# Side-chain swaps in a minibinder against a DUF3299 protein

The target is a DUF3299 domain-containing protein from Burkholderiales.

Target sequence: MKYFAAAALLATTAVFAQTAPGVGQGPGYHDPRSPFKPLEERSDIVSWKLLSQVTARAEKKKIIPTFPAAVQALDRKTVKVQGFMMPLEAGDKQQHFLLSSVPTTCSFCVPAGPEGLVEVRTKKPVRYTLEPVVVEGQLAVLNDDPYGLYYRVEDGSAVN

Starting binder: QEFDFEEYRDELEELMRENFPDLPDDIIEQILIWMEILVAYAEEKGKSAEKFLKQMIDQLEQAIKRYKNGGEYSASKLYYILLRFAIRKNR

Backbone model:
């Protein structure tokens, strides 16, 4: 019980300070009441914890991102990213969509802003699904995207 | 014709504050800056800035209507609605 009492005090401190992240505040919040399973950590997939470490400031009519060195090092590399599909095209098959770090159809969840999004362009159509997908392709780290996005995967393929 | 986003800024801010009570002030400000960026980009692509902005306002008003009819909203859903509209419009 001593370890649980100490952990309870630390947890009590965390509970008093804990709020769900707001938009633009880290990788988002996937609430346990969600009907969707949380994304599984995999060593072969770039984590949202890493991707969400980008910061940004507004300056005149621009949003200027700052990427950690570990994120910048992924630019132009072939990576795997995972997430929940947000369609950008009509119909069931998508070649242009967003991947989100949390489900956007989950009323309990708090999605991140652009730091929790990857724009994806695939070589072949990907059927829309509510389940997470994994996409492999070339990552672009975007410094001045006109839509305010930070990440794009080009030449993507849905993989396991 | 010269477009001035600042002529709409107060109206947009009030629209969001009155209808989305859970949006923090700093998030509203980020959304406003982002909307101005999207309008500027639409103008670069040959769109009317005022018309494009009014279309984005229509998207916000539709989200407000859904929320008032028992639908869900969050800051990220507003961001997605506007982003999807802008990407599709400027293809």
């Amino acid at each position: 019980m001593k370890y649980f009492a100490a952990a309870a005090l630390l947890a009590t401190t965390a509970v008093f300070a804990q709020t769900a992240p707001g938009v633009g505040q880290g990788p988002g919040y996937h609430d346990p009441r969600s009907p969707f399973k949380p994304l599984e950590e995999r060593s072969d997939i770039v984590s949202w914890k890493l991707l969400s470490q980008v910061t940004a400031r507004a300056e005149k009519k621009k949003i200027i991102p700052t990427f950690p060195a570990a994120v910048q090092a992924l630019d132009r590399k072939t990576v795997k990213v995972q997430g929940f599909m947000m369609p950008l095209e009509a119909g069931d098959k998508q070649q242009h969509f967003l991947l989100s770090s949390v489900p956007t159809t989950c009323s309990f969840c708090v999605p991140a802003g652009p730091e929790g999004l990857v724009e994806v362009r695939t070589k072949k159509p990907v059927r829309y699904t509510l389940e997470p997908v994994v996409v492999e392709g070339q990552l672009a780290v975007l410094n001045d995207d006109p839509y305010g996005l930070y990440y794009r995967v080009e030449d993507g393929s849905a993989v396991n | 014709q010269e477009f001035d986003f600042e002529e709409y800024r107060d109206e947009l801010e009030e629209l969001m504050r009155e209808n989305f009570p859970d949006l923090p002030d700093d998030i509203i400000e980020q959304i406003l800056i982002w909307m101005e960026i999207l309008v500027a980009y639409a103008e670069e692509k040959g769109k009317s800035a005022e018309k494009f902005l009014k279309q984005m306002i229509d998207q916000l008003e539709q989200a407000i209507k859904r929320y008032k009819n028992g639908g869900e909203y969050s800051a990220s859903k507003l961001y997605y609605i506007l982003l999807r509209f802008a990407i599709r419009k400027n293809r």

Every structure and outcome here is a computer prediction, with no experiment behind it.

## Helix 2 and the loop before helix 4

Problem: Binder L38, in helix 2, rests against target Y147. What does L to A at position 38 do?

Solution: Predicted affinity falls, and the starting design remains the reference, the best so far. No reliable bound arrangement emerges, perhaps because alanine is too short to cover the tyrosine ring.

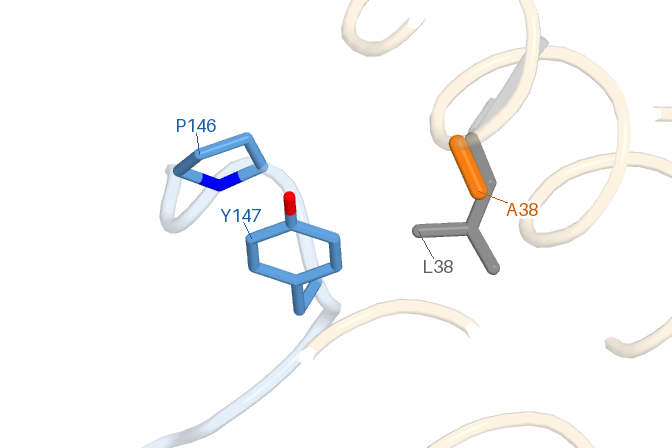
L to A at binder position 38 with target P146 and Y147, showing the old side chain in gray, the new in orange and target residues in blue. Only one of the repeated predictions is pictured each time, with dashes for its possible hydrogen bonds; a bond that most other predictions lack is treated as absent in the text.

Problem: Binder loop residue E72 grazes target S107. How does E to P at position 72 fare?

Solution: Predicted binding is stronger, making this the reference. The binder shifts on the target, though the proline holds no consistent contact at this step. It may help by stiffening the loop.

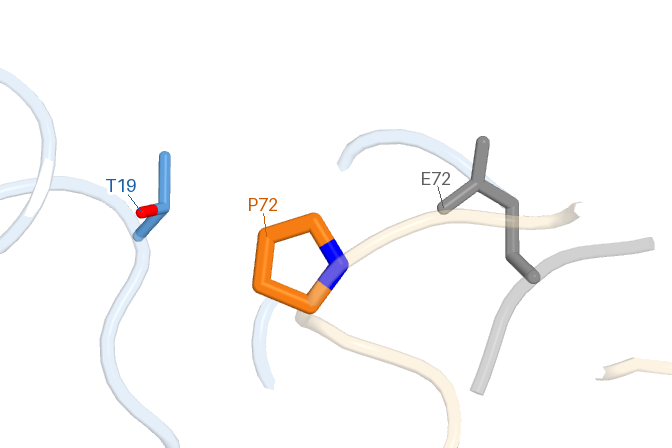
E to P at position 72 with target T19, the old binder overlaid on the new pose.

Problem: Binder I37, in helix 2, brushes target K61, K62, I63 and P146. What follows from I to L at position 37?

Solution: Predicted affinity rises, and the swap is carried forward. Leucine only skims target K61 and K62, so contacts do not explain the gain. Its greater preference for helices might.

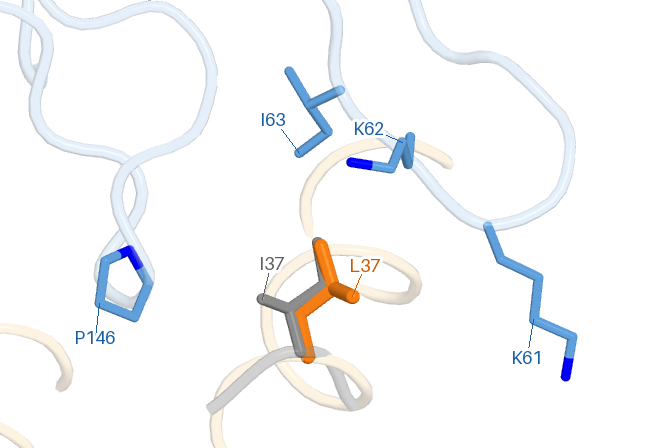
I to L at position 37 with target K61, K62, I63 and P146.

## Helix 4 and its flanking loops

Problem: Binder loop residues S74 and R91 lightly touch target V110 and L88, respectively. Does S to M at position 74 with R to Q at position 91 help?

Solution: The pair is inferior by the score and is dropped. Methionine finds no lasting partner, while glutamine hydrogen-bonds to target H96. Binder Y73 and Y79 gain packing on target V110 and V23, yet these additions bring no net benefit.

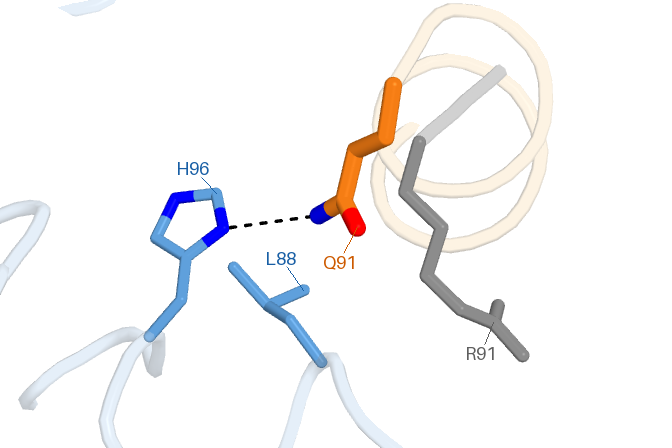
R to Q at position 91 with target L88 and H96.

Problem: Binder Q30, in helix 2, grazes target A56, A58 and I63. Binder K77, in helix 4, hydrogen-bonds to the backbone of target C109 and lies against P111. What about Q to E at position 30 plus K to Y at position 77?

Solution: Predicted affinity is lower, so the reference stands. Glutamate's contacts remain light. Tyrosine packs on target V110 and P111 without the C109 bond, and binder S76 loses its hold on target P111. Those lost bonds may outweigh the new packing, though neither swap is isolated.

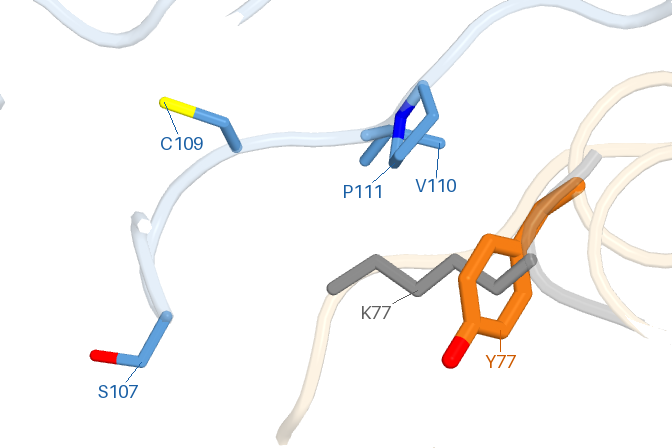
K to Y at position 77 with target S107, C109, V110 and P111.

## Around target Y147 and P111

Problem: Binder Y41, in helix 2, leans on target P146 and Y147. What is the effect of Y to R at position 41?

Solution: The swap is predicted to be strongly deleterious and is set aside. Arginine keeps target P146 but loses Y147, which binder N90 now touches. In this setting, a flexible chain seems a poor substitute for the ring.

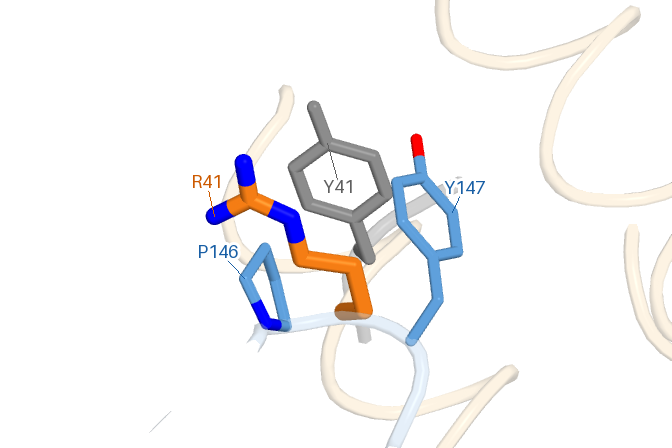
Y to R at position 41 with target P146 and Y147.

Problem: Binder S76, in helix 4, nestles against target P111 and hydrogen-bonds to its backbone. How does S to E at position 76 compare?

Solution: Predicted binding is weaker, and serine stays. Glutamate merely brushes target V110 and P111. Lacking serine's hydroxyl, it cannot donate a hydrogen bond to a backbone carbonyl, a likely cause.

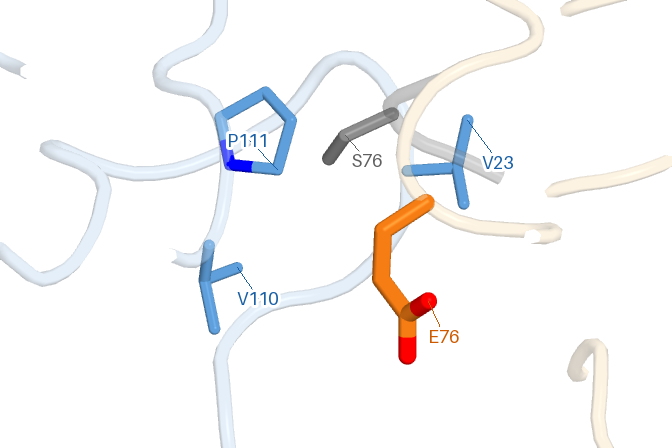
S to E at position 76 with target V23, V110 and P111, the old binder overlaid on the new pose.

Problem: Binder Y41 lies on target P146 and Y147, while binder A75, in helix 4, has no regular partner. What comes of Y to R at position 41 with A to F at position 75?

Solution: Predicted affinity is higher, and both swaps enter the reference. Arginine now packs on target P146 and Y147 and hydrogen-bonds to Y147, while phenylalanine grazes target T19 and P21. Binder L37 gains target P146 and Y147, and binder Y79 gains target L117. Since arginine alone was deleterious, phenylalanine makes the difference here, perhaps by adjusting how the helices sit. It is never tried by itself.

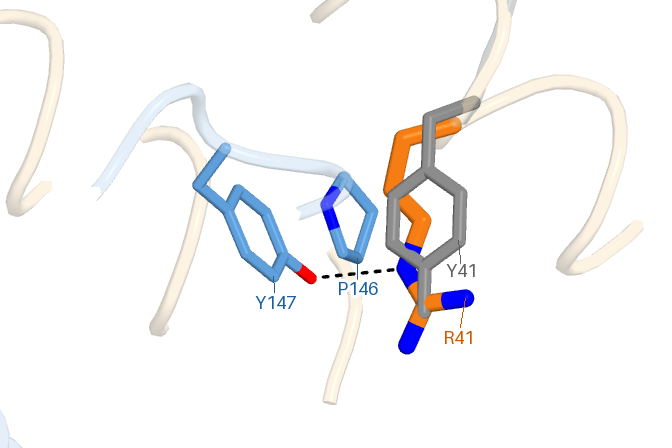
Y to R at position 41 with target P146 and Y147.

## The two helices and the loop beside V110

Problem: Binder W34, in helix 2, hydrogen-bonds to the backbone of target Y147, and binder L83, in helix 4, meets target L98. How do W to H at position 34 and L to I at position 83 fare together?

Solution: Predicted affinity falls sharply, leaving the reference unchanged. The binder cannot be placed with confidence. A smaller ring or a branch nearer the backbone could spoil the fit, and this step cannot separate the two.

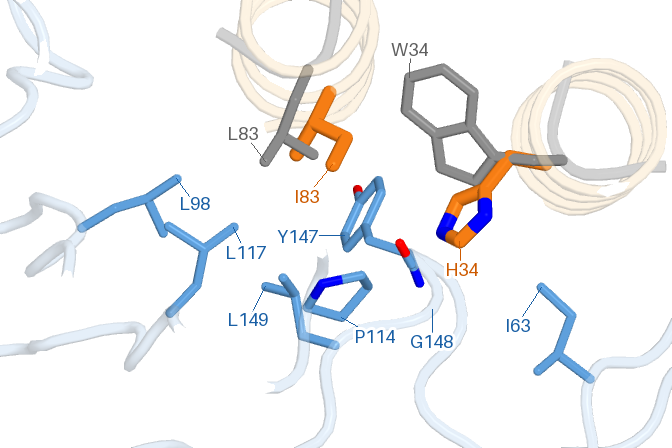
W to H at position 34 and L to I at position 83 with target I63, L98, P114, L117, Y147, G148 and L149.

Problem: Binder S74 skims target V110. What does S to M at position 74 do alone?

Solution: It is inferior by the score and is discarded. Methionine again lacks a steady partner. Binder Y73 gains target V110, but binder Y80 loses its hydrogen bond to target S100, and binder L83 leaves target L98. The bulkier residue may displace helix 4.

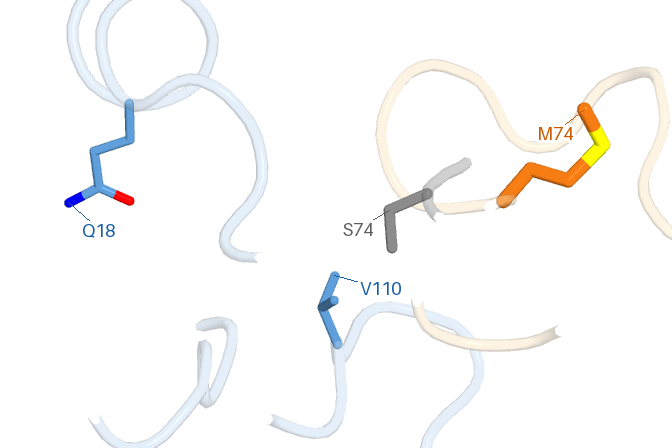
S to M at position 74 with target Q18 and V110.

Problem: Binder I33, in helix 2, packs against target A58, K61, K62 and I63, while binder F75 brushes target T19 and P21. What results from I to V at position 33 with F to L at position 75?

Solution: Predicted binding is much weaker, and neither swap is kept. Valine retains the same partners, and leucine grazes target G22 and V23. Binder E6 loses its salt bridge to target K61, and binder L37 leaves target P146 and Y147. This fits the idea that F75 supports L37's packing, but valine could also be responsible.

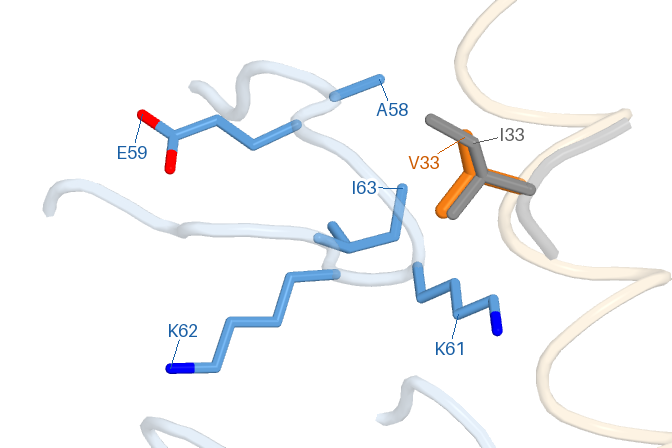
I to V at position 33 with target A58, E59, K61, K62 and I63.

## Backbone hydrogen bonds and nearby packing

Problem: Binder S76 still touches target P111 and bonds to its backbone. With R41 and F75 present, what does S to E at position 76 do?

Solution: Predicted affinity falls, so the reference holds. Glutamate packs on target P111 and A112 without the hydrogen bond. Also gone are binder E36's salt bridge to target K61 and binder R84's bond to the target P87 backbone. Packing apparently cannot replace the hydroxyl.

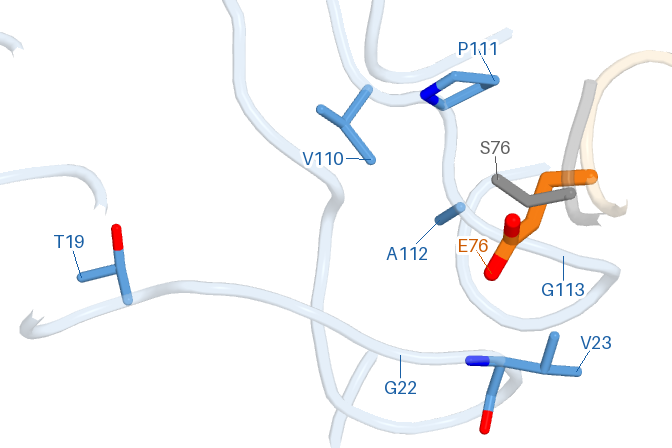
S to E at position 76 with target T19, G22, V23, V110, P111, A112 and G113.

Problem: Binder W34 bonds to the target Y147 backbone. What happens with W to H at position 34 alone?

Solution: It is predicted to be severely deleterious and is rejected. No dependable complex emerges, so this swap suffices for such a loss without the change at position 83. Histidine can donate a hydrogen bond, but probably lacks tryptophan's reach and bulk.

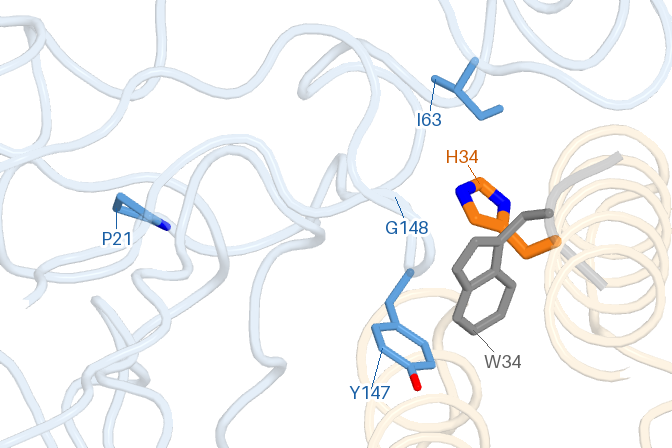
W to H at position 34 with target P21, I63, Y147 and G148.

Problem: Binder Q30 now sits against target A58. How does Q to H at position 30 fare?

Solution: Predicted affinity is far lower, and glutamine stays. Histidine packs on target V23 instead. Although binder L83 gains target Y147, binder E29 leaves target A58, and binder E6 and E36 lose their salt bridges to target K61. The ring may pull helix 2 away from that edge.

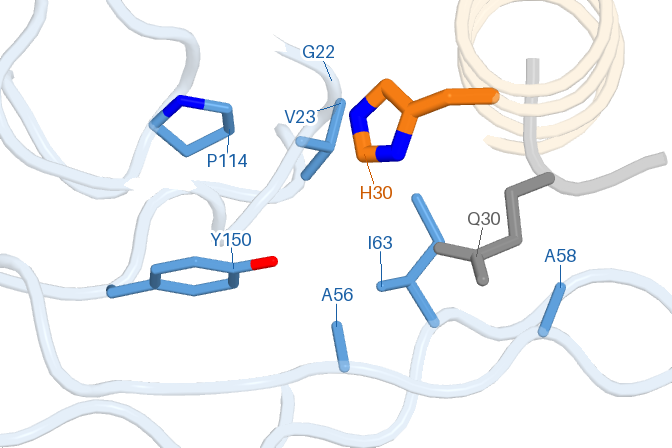
Q to H at position 30 with target G22, V23, A56, A58, I63, P114 and Y150.

Problem: Binder S76 bonds to the target P111 backbone. Binder Y80, also in helix 4, packs on target M86, T104, P111, A112 and L117, and hydrogen-bonds to S100 and the A112 backbone. What about S to E at position 76 with Y to P at position 80?

Solution: The pair is far inferior by the score and is dropped. Glutamate meets target V110, proline keeps only target M86 and P111, and both positions lose their hydrogen bonds. The loss exceeds that from glutamate alone, plausibly because proline vacates the tyrosine's pocket and strains the helix.

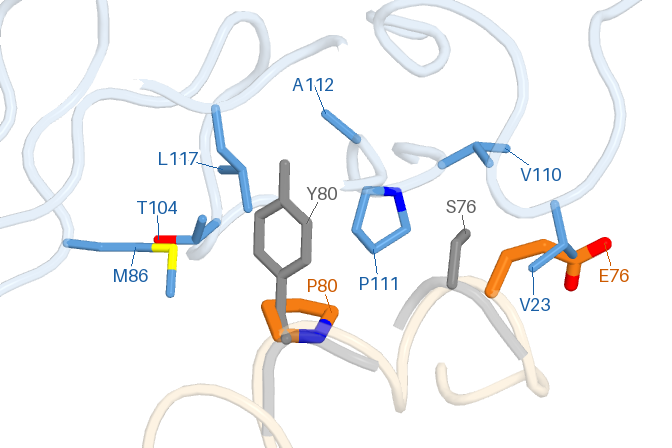
Y to P at position 80 and S to E at position 76 with target V23, M86, T104, V110, P111, A112 and L117.

Problem: Binder S74 grazes target V110, and binder R84, in helix 4, hydrogen-bonds to the target P87 backbone. What follows from S to N at position 74 with R to F at position 84?

Solution: Predicted binding is far weaker, and the reference is retained. No trustworthy placement is found. Phenylalanine cannot make arginine's hydrogen bond, but asparagine may share the blame.

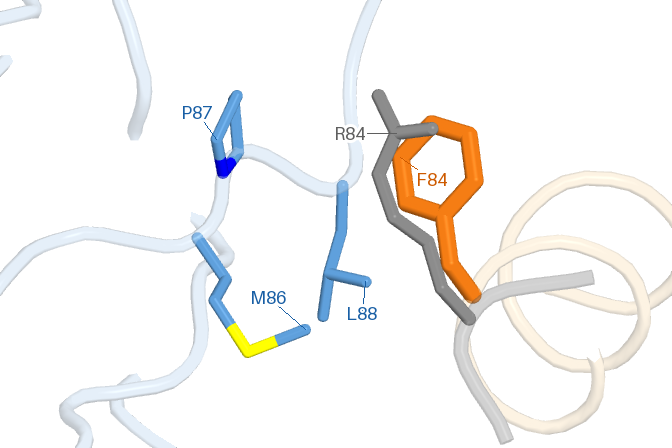
R to F at position 84 with target M86, P87 and L88.

## The whole interface

The best design carries P72, L37, R41 and F75. Its predicted affinity is far higher than the starting binder's, and its interface is confidently modelled.

Final binder: QEFDFEEYRDELEELMRENFPDLPDDIIEQILIWMELLVARAEEKGKSAEKFLKQMIDQLEQAIKRYKNGGPYSFSKLYYILLRFAIRKNR

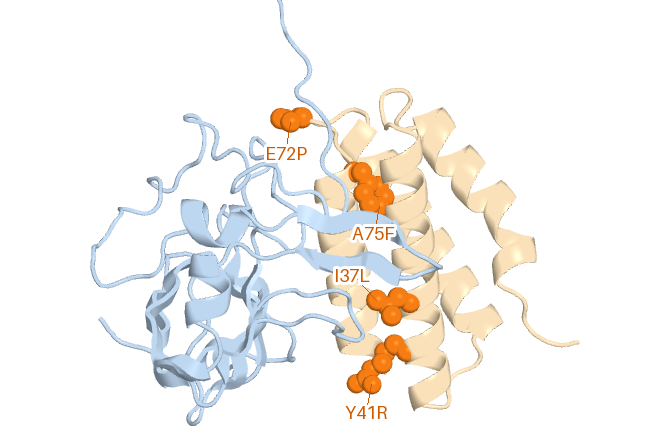
The final complex, with the target pale blue, the binder pale orange and side chains that differ from the start as orange spheres.

The predictions favor a binder that surrounds target Y147 with hydrophobic side chains, from binder L37, L38, A86 and I87, while a large tryptophan at position 34 bonds to its backbone. Arginine at position 41 is favored only alongside F75. At the target A58 to I63 edge, they favor binder Q30 and I33, with acidic E6 and E36 pairing with target K61.

Along helix 4, they favor binder Y80 filling the pocket by target M86 and S100, and hydrogen-bond donors facing the target backbone: a small serine at position 76 and long, basic K77 and R84. The preceding loop does best with proline at position 72, which ends up against target F108, and serine at position 74.

The predictions disfavor shrinking binder W34 or L38, histidine at position 30, methionine at 74, glutamate at 76 and proline at 80. Packing gained at the expense of a backbone hydrogen bond is generally a poor trade in these models.